The target was PTS sugar transporter subunit IIA from Aerococcaceae, possibly a single domain of it: MLKELLITGNKQFTFNVSSFDELVDQIAKELSDEYVKGSYAKAVRAREQEFPTGLKTQNLNIGIPHTDPEHIVKPFVYFAKNESKIAIRQMGDNEPMESEYFFFLGINDSKSQVGLLSELMELFMNEDFVEKLTKAKDIEEIINAL

The starting design was a 90-residue minibinder: MKKESSKEFPDELLDDLADQAIDLIEKLRKKNKKGDKSFDKMVEKAKKEVKKALKIAKKAKKKDEKSLEKFIDVLVEVLMKVVFYLAKNQ

Here is the predicted structure of the unmutated complex.
């Protein structure tokens, strides 16, 4: 599932923004109306505020921002690496944290969310995948690590 | 074929989603080292929470998209608790 949904090609891989809101705006621009509706960026920011998606592990801090299906045109996973750490909140306890690594999820069918999140969580606990993720310079290196 | 005939979701879908969540919880338990009794207790509690959420979802008066989203949110929250424990305790 993840491999088929990953956005590839000429889409930007590395970003250099200073805030989560800026990153969301850049990702929405990259996705364009092919993948998301005009309401997407605001919805993702609002949902992250109410239900943070940060996961702080021994191996990696990561975010998995997403929103309700009504804002999604076509399903996707967009991996983004920011050159500097961005402030977010940890899921569950809402504690402050930072991350450079984000998997933006676009699911237009609620039934698929559990399966996709399941696959991602297994990958984040895989030390070999995490090492390759942190060293990757383009999306093809991530695809090859799957 | 037919589309949202009543905008309601069948109990079989709810069963399938709960089964997927339980399967992930068990996979995460297997990734943890044997002998962690605190994690084993948390896993059993998490599975009970999934079953409780499933029971509530099946009894919902209206099984529409919003009720399905609420059920999925509970499943995700339970899953994240298990992942969070693993991340803190290796």
């Amino acid at each position: 599932m993840l491999k088929e949904l990953l956005i590839t090609g000429n889409k930007q891989f590395t970003f250099n923004v200073s805030s989560f809101d800026e990153l969301v705006d850049q990702i929405a621009k990259e996705l364009s109306d092919e993948y998301v509706k005009g309401s997407y960026a605001k919805a993702v920011r609002a949902r992250e505020q109410e239900f943070p998606t940060g996961l702080k592990t021994q191996n990696l801090n990561i975010g998995i921002p997403h929103t309700d299906p009504e804002h999604i045109v076509k399903p996707f996973v967009y991996f983004a690496k920011n050159e500097s750490k961005i402030a977010i909140r940890q899921m569950g306890d809402n504690e402050p944290m930072e991350s450079e690594y984000f998997f933006f999820l676009g699911i237009n069918d609620s039934k698929s969310q559990v399966g996709l999140l399941s696959e991602l969580m297994e990958l984040f606990m895989n030390e070999d995948f995490v090492e390759k993720l942190t060293k990757a310079k383009d999306i093809e290196e991530i695809i090859n690590a799957l | 074929m037919k589309k949202e005939s009543s905008k309601e979701f069948p109990d079989e879908l709810l069963d399938d989603l709960a089964d997927q969540a339980i399967d992930l919880i068990e996979k995460l338990r297997k990734k943890n080292k044997k002998g962690d009794k605190s994690f084993d207790k948390m896993v059993e509690k998490a599975k009970k929470e999934v079953k409780k959420a499933l029971k509530i979802a099946k009894k919902a008066k209206k099984k529409d998209e919003k009720s399905l989203e609420k059920f999925i949110d509970v499943l995700v929250e339970v899953l994240m608790k298990v992942v969070f424990y693993l991340a803190k305790n290796q």

The site combined a helical stretch of the target, from S110 to M125, with the neighboring strands and loops. Its hydrophobic residues included L55, I64, M91, L117, M121, F124 and M125, and its charged residues included R47, D68, D93 and E122. All structures and binding effects described here were predicted by computer, and none is an experimental finding.

Each trial was compared with the parent sequence, meaning the best design up to that point. The first parent, the starting design, could not be placed on the target with confidence.

## Trial 1: positions 84 and 87

Once F84->H and A87->F were introduced, the design became a tighter predicted binder, and both mutations were carried forward. It now had a defined pose. H84, on the binder's third helix, lay against target K56 and hydrogen-bonded to that residue's backbone and to target Q90. F87, a turn further along, rested on target T57, F124 and M125. Histidine offered polar atoms that phenylalanine lacked, while the new ring at 87 could cover hydrophobic surface beyond an alanine's reach. Either change, or both, may have anchored the helix.

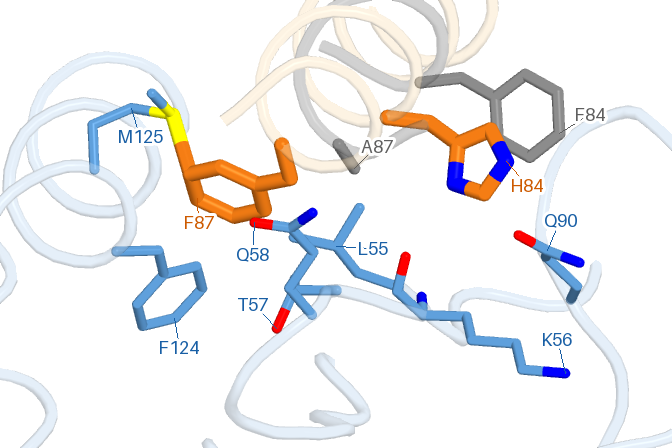
A87->F and F84->H near target K56, T57, Q90, F124 and M125, with old side chains in gray, new ones in orange and target residues in blue. In every panel, a dashed line is a polar contact in that particular model; the text follows the consensus of the predictions, so the two can differ.

## Trial 2: position 65

For E65->N, predicted binding worsened, and the parent sequence was retained. E65, early in the third helix, had hydrogen-bonded to target S110, whereas the variant could not be placed reliably. The shorter, uncharged asparagine may have been unable to maintain that bond.

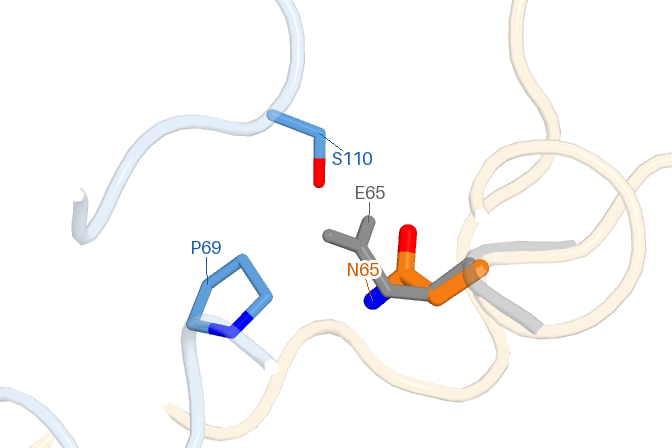
E65->N near target P69 and S110, with the variant laid onto the earlier design's pose.

## Trial 3: positions 24 and 87

The variant with L24->Q and F87->W was predicted to bind less tightly than the parent sequence and was dropped. L24, on the first helix, had touched target S118 and M121, but glutamine kept only S118. W87 met the same target residues as F87, namely T57, F124 and M125. The lost hydrophobic contact with M121 was a plausible cause, although a cost from the bulkier tryptophan could not be excluded.

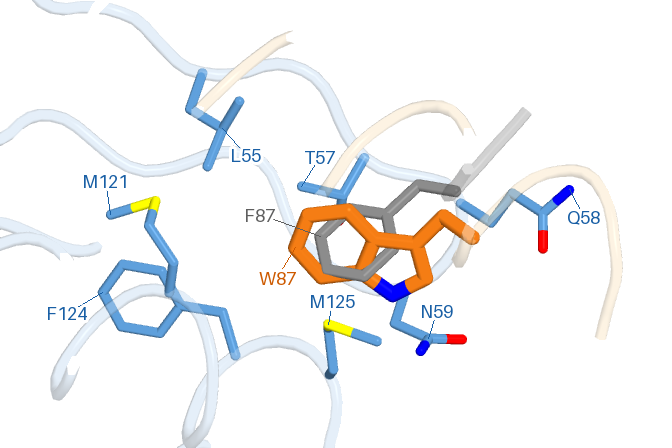
F87->W near target T57, F124 and M125.

## Trial 4: positions 69 and 80

The E69->Q and M80->F variant showed greatly improved predicted binding and became the parent sequence. Binder E69 had sat close to target D68, pairing two negative charges. Glutamine removed that repulsion, stayed against D68 and hydrogen-bonded to target S110 and Q113.

Further along the third helix, M80 had touched target L55, M91 and M121. F80 kept M91 and reached T53 and I64 instead, suggesting that the rigid ring fitted a hydrophobic recess. Binder V83 and H84 also gained contact with target M91, and H84 bonded to its backbone. Both mutations made chemical sense, but their contributions were not separated.

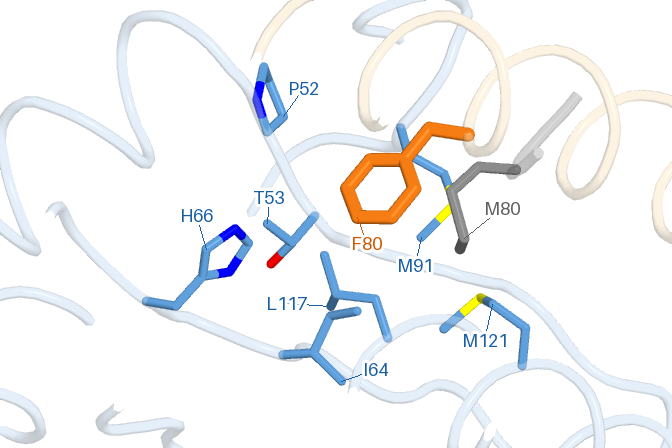
M80->F among target T53, I64, M91 and M121.

## Trial 5: positions 72, 79, 80 and 87

With I72->L, L79->F, F80->W and F87->Y, predicted binding deteriorated sharply, and none was kept. The pose shifted. W80 left target T53, I64 and M91 for L55, T57, M121, F124 and M125, largely the patch that F87 had occupied. Y87 was left against target T57 and Q58.

F79 reached target M121 and M125, where leucine had only grazed V114, and L72 exchanged target S110 and Q113 for V114. Binder Q69 lost its bond to S110. The added bulk probably pushed the helix out of register, though no single mutation could be blamed.

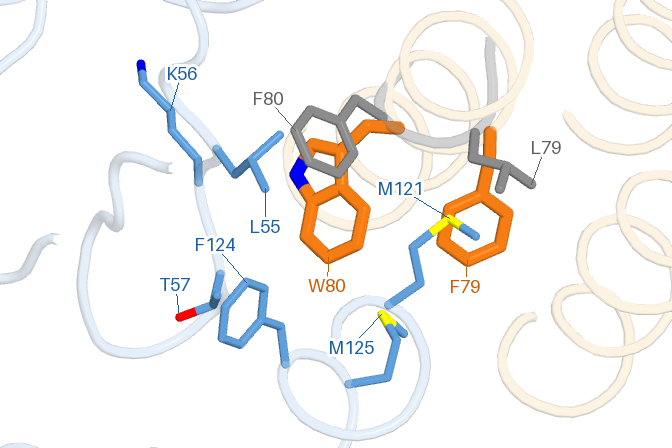
F80->W and L79->F near target L55, T57, M121, F124 and M125, with the old binder laid onto the new pose.

## Trial 6: positions 68 and 72

Once L68->A and I72->N were introduced, the design became a much weaker predicted binder and was set aside. Binder L68 had rested on target S110, which alanine scarcely reached. I72 had covered target S110 and Q113. N72 hydrogen-bonded to Q113 instead, while binder Q69 lost its own bond to that residue. The pair thus seemed to give up close nonpolar coverage for what was merely an exchange of hydrogen bonds.

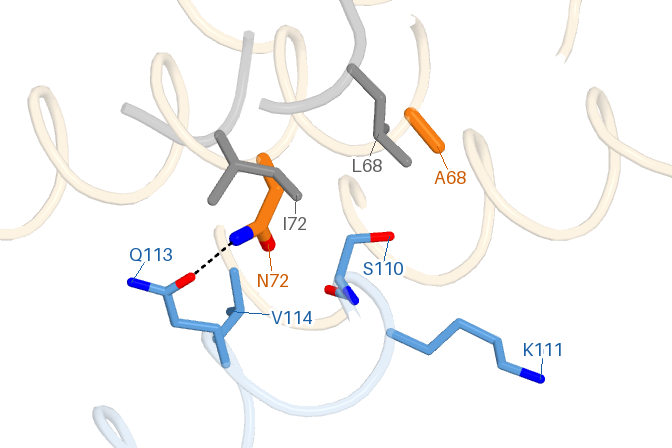
I72->N and L68->A near target S110, Q113 and V114.

## Trial 7: positions 3 and 87

For K3->F with F87->L, modelled binding worsened, so the parent sequence stood. K3, in the binder's N-terminal loop, had only brushed target D109 through K111, and phenylalanine found no lasting contact. L87 kept target L55, T57 and M125 but lost F124. Binder V83 and H84 also lost their hold on target M91, although F80 gained M121. The smaller side chain at 87 was the likelier cause, since position 3 had contributed little to the interface.

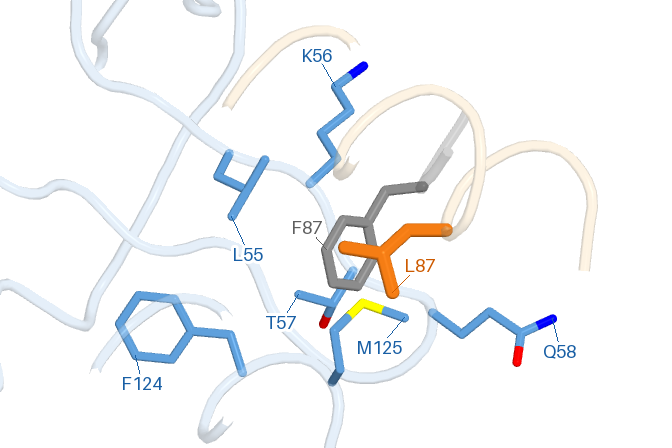
F87->L near target L55, T57, F124 and M125.

## Trial 8: positions 31 and 80

The variant with K31->V and F80->V was predicted to bind far less tightly than the parent sequence and was discarded. Position 31, on the first helix, touched target M125 as either lysine or valine. V80, however, kept only target M91, giving up T53 and I64, and binder V83 lost target L55 and M91. Valine was probably too short to fill the recess, and its branched shape is also less suited to a helix.

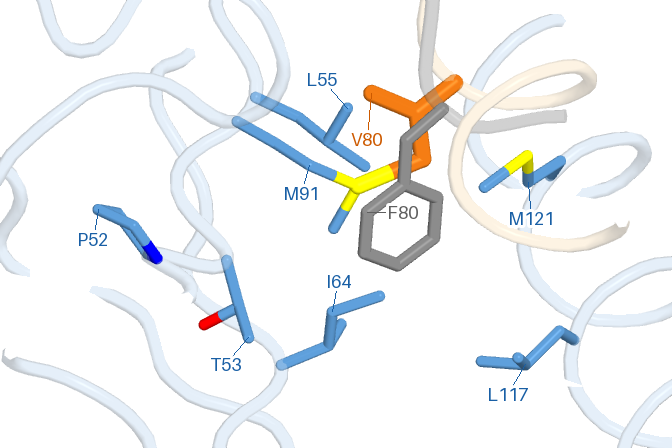
F80->V near target T53, L55, I64 and M91.

## Trial 9: positions 17, 76, 79 and 80

The L17->A, V76->L, L79->I and F80->M variant showed greatly reduced predicted binding and was not carried forward. On the first helix, L17 had lain against target K111, whereas alanine just grazed V114. L76 kept valine's contact with target L117, and position 79 remained marginal. M80 touched target M91 and L117 but not T53 or I64.

Binder D73 lost its salt bridge to target R47, and V83 again lost L55 and M91. A new bond from binder Q20 to the backbone of target G115 evidently did not compensate. The pattern was consistent with a need for the ring at 80, though the other mutations may have contributed.

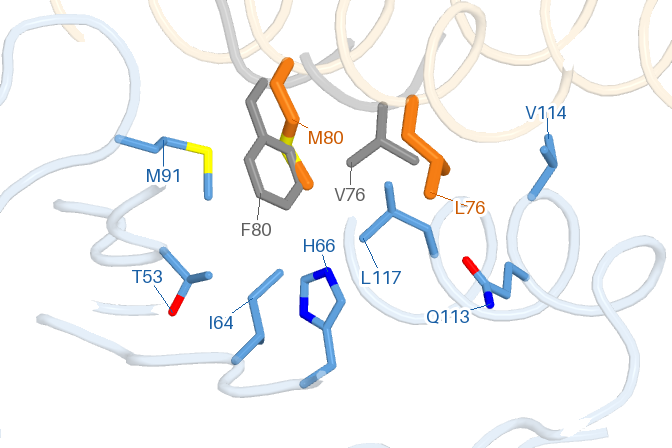
F80->M and V76->L near target T53, I64, M91 and L117.

## Trial 10: positions 28, 65, 69 and 80

With L28->P, E65->K, Q69->M and F80->M, predicted binding deteriorated severely, and the parent sequence remained. No dependable pose emerged, so the new contacts could not be read. Proline probably disrupted the first helix where L28 had met target M125. Methionine at 69 could not reproduce glutamine's bonds to target S110 and Q113, and methionine at 80 removed the ring from T53 and I64. K65 reversed a charge at the fringe near target S110. Any of these could have mattered.

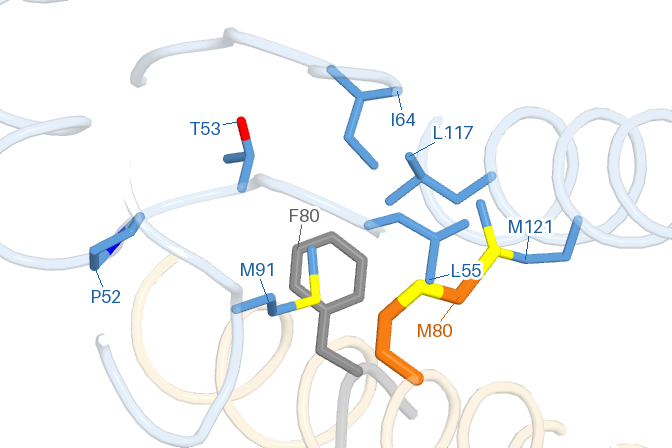
F80->M near target T53, I64 and M91.

## Trial 11: positions 3 and 65

Once K3->L and E65->W were introduced, the design became a far weaker predicted binder, and both were rejected. L3 lost lysine's faint contact with target D109 through K111. W65 lay against target P69, whereas glutamate had been just within reach of S110. Contacts also disappeared elsewhere, between binder L17 and target K111, binder H84 and target Q90, and binder F87 and target F124. The large ring may have altered how the whole helix sat, but the local contacts did not explain so large a loss.

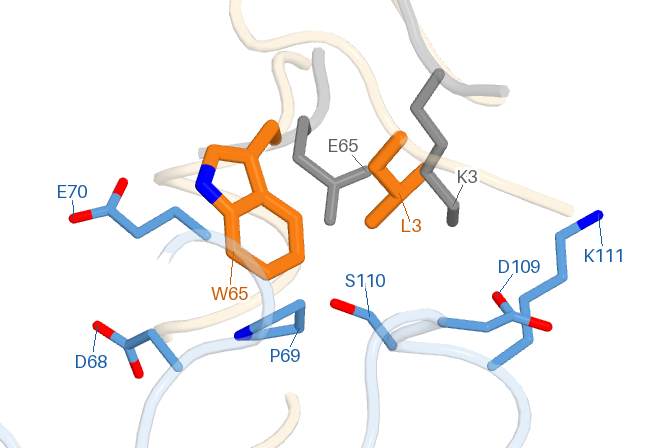
E65->W and K3->L near target P69, D109, S110 and K111.

## Trial 12: position 86

For L86->Y, predicted binding improved, and the variant became the parent sequence. L86, late in the third helix, had rested on target M125, while tyrosine made only glancing contact with it. The contacts therefore did not account for the gain, although the mutation was tested alone.

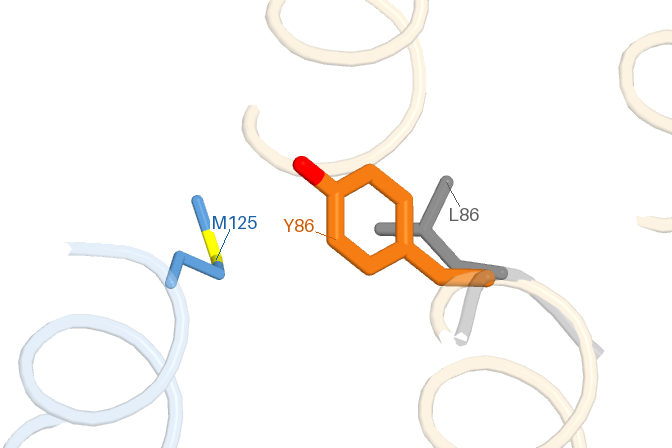
L86->Y beside target M125.

## Trial 13: position 73

The D73->N variant was predicted to bind about as tightly as the parent sequence and was not adopted. Binder D73 had formed a salt bridge with target R47 while lying near the like charge of target D68. Asparagine removed the repulsion but reduced the salt bridge to a hydrogen bond, and the two effects may have cancelled. Binder F9 also gained contact with target K111.

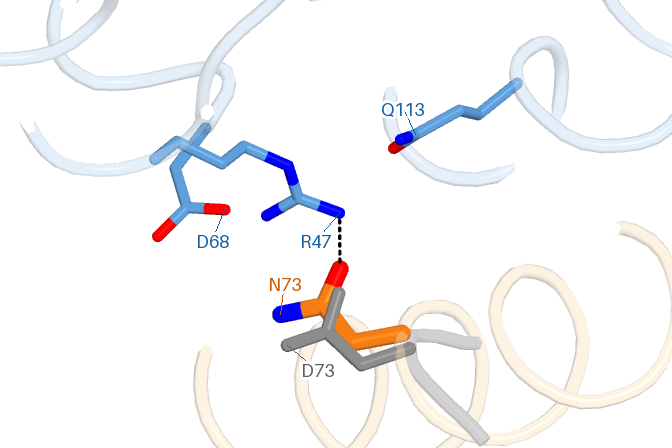
D73->N near target R47, D68 and Q113.

## Trial 14: positions 72 and 77

The I72->T and E77->R variant showed essentially unchanged predicted binding, so the parent sequence was kept. T72 held target S110 and traded Q113 for V114. R77 lay against target F51, which glutamate had hardly reached, a reasonable pairing of arginine with an aromatic ring.

Binder Q69 exchanged its bonds to target S110 and Q113 for one to D68. Binder E65 bonded to the backbone of S110, while binder L17 lost target V114. Gains and losses appeared to balance.

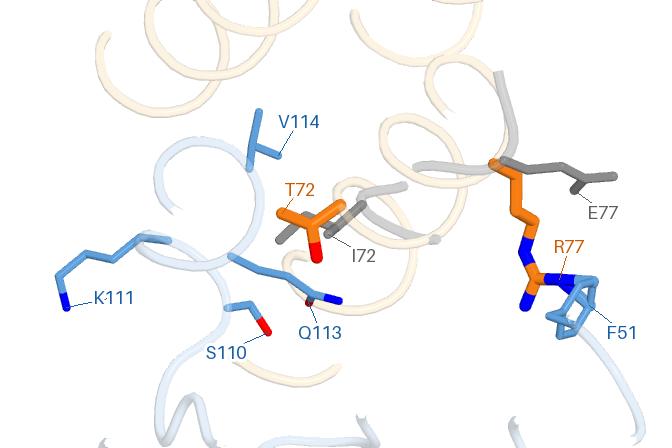
I72->T and E77->R near target F51, S110, Q113 and V114.

## Trial 15: positions 54, 77, 79 and 83

With L54->A, E77->R, L79->M and V83->T, predicted binding improved, and all were carried forward. Position 54, on the second helix, had no lasting target contact before or after. R77 again met target F51, and T83 kept valine's contacts with target L55, M91 and M121.

The clearest change was at 79. Leucine had only skimmed target V114 and S118, whereas the longer, flexible methionine settled against both and L117. Binder K88 also gained a salt bridge with target D93. M79 was a plausible contributor, particularly as R77 had brought no net gain alongside T72, but it was not tested alone.

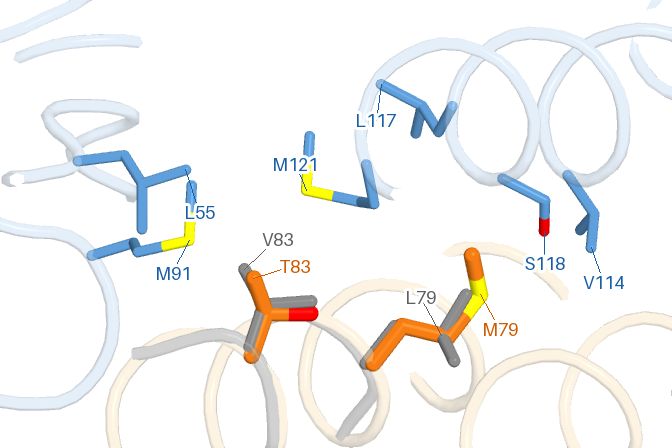
V83->T and L79->M near target L55, M91, V114, L117, S118 and M121.

## Trial 16: positions 87 and 90

Once F87->R and Q90->N were introduced, the design became a weaker predicted binder, and neither was kept. R87 retained target L55, T57 and M125 but lost F124, as leucine had, and it brought a charge to a largely hydrophobic patch. At the binder's C-terminus, the shorter N90 mostly lost glutamine's contact with target Q58. Binder Y86 moved closer to target M125, apparently without offsetting those losses.

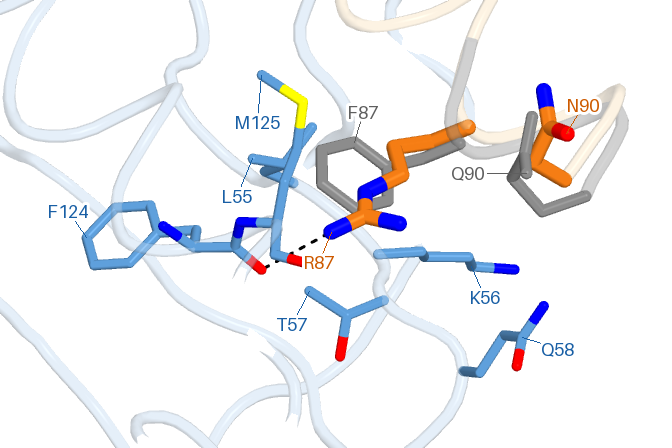
F87->R and Q90->N near target L55, T57, Q58, F124 and M125.

## The resulting design

The best design overall came from trial 15: MKKESSKEFPDELLDDLADQAIDLIEKLRKKNKKGDKSFDKMVEKAKKEVKKAAKIAKKAKKKDEKSLQKFIDVLVRVMFKVTHYYFKNQ

It carried L54->A, E69->Q, E77->R, L79->M, M80->F, V83->T, F84->H, L86->Y and A87->F. Its interface was modelled with confidence, and its predicted binding was far better than that of the starting design.

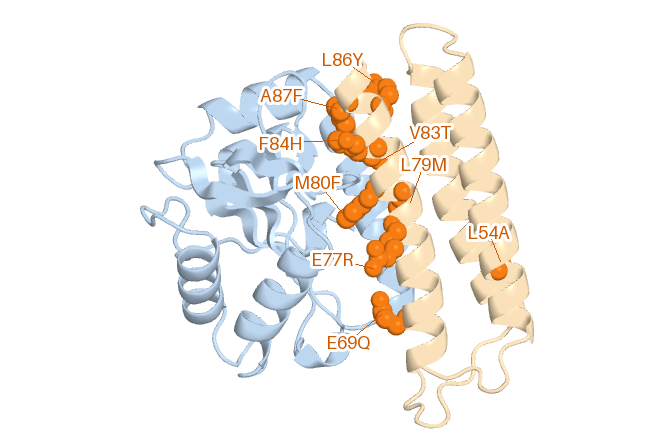
The whole final complex, with the target in pale blue, the binder in pale orange and the side chains that differ from the start as orange spheres.

## What the target wants from a binder

The predictions favored an interface carried by the binder's third helix, with phenylalanine at 80 and 87. F80 sat among target T53, I64, H66, M91 and L117, while F87 covered L55, T57, F124 and M125. Every variant that replaced either ring, whether with a smaller, larger or charged side chain, had weaker predicted binding, though each also carried other mutations. Nearby, the favored design had flexible methionine at 79, small valine or threonine at 83, and tyrosine at 86, whose benefit remained unexplained.

Around that core, the predictions favored histidine at 84 for bonds to target M91 and D93, and lysine at 88 to pair with D93. At the other end of the helix, they favored neutral glutamine at 69 beside target D68, glutamate at 65, and L68 and I72 over target S110. Asparagine at 73 was tolerated, as was threonine at 72 alongside R77. The first helix added support through L17, L24 and L28 along the target's helix, and through a salt bridge from K27 to target E122.

The changes to avoid, according to these predictions, were an acidic residue at 69, several enlargements at once in the core, the trimming of interface leucines to alanine, and proline within a helix. Variants with hydrophobic residues at position 3 gained no contact there and fared worse.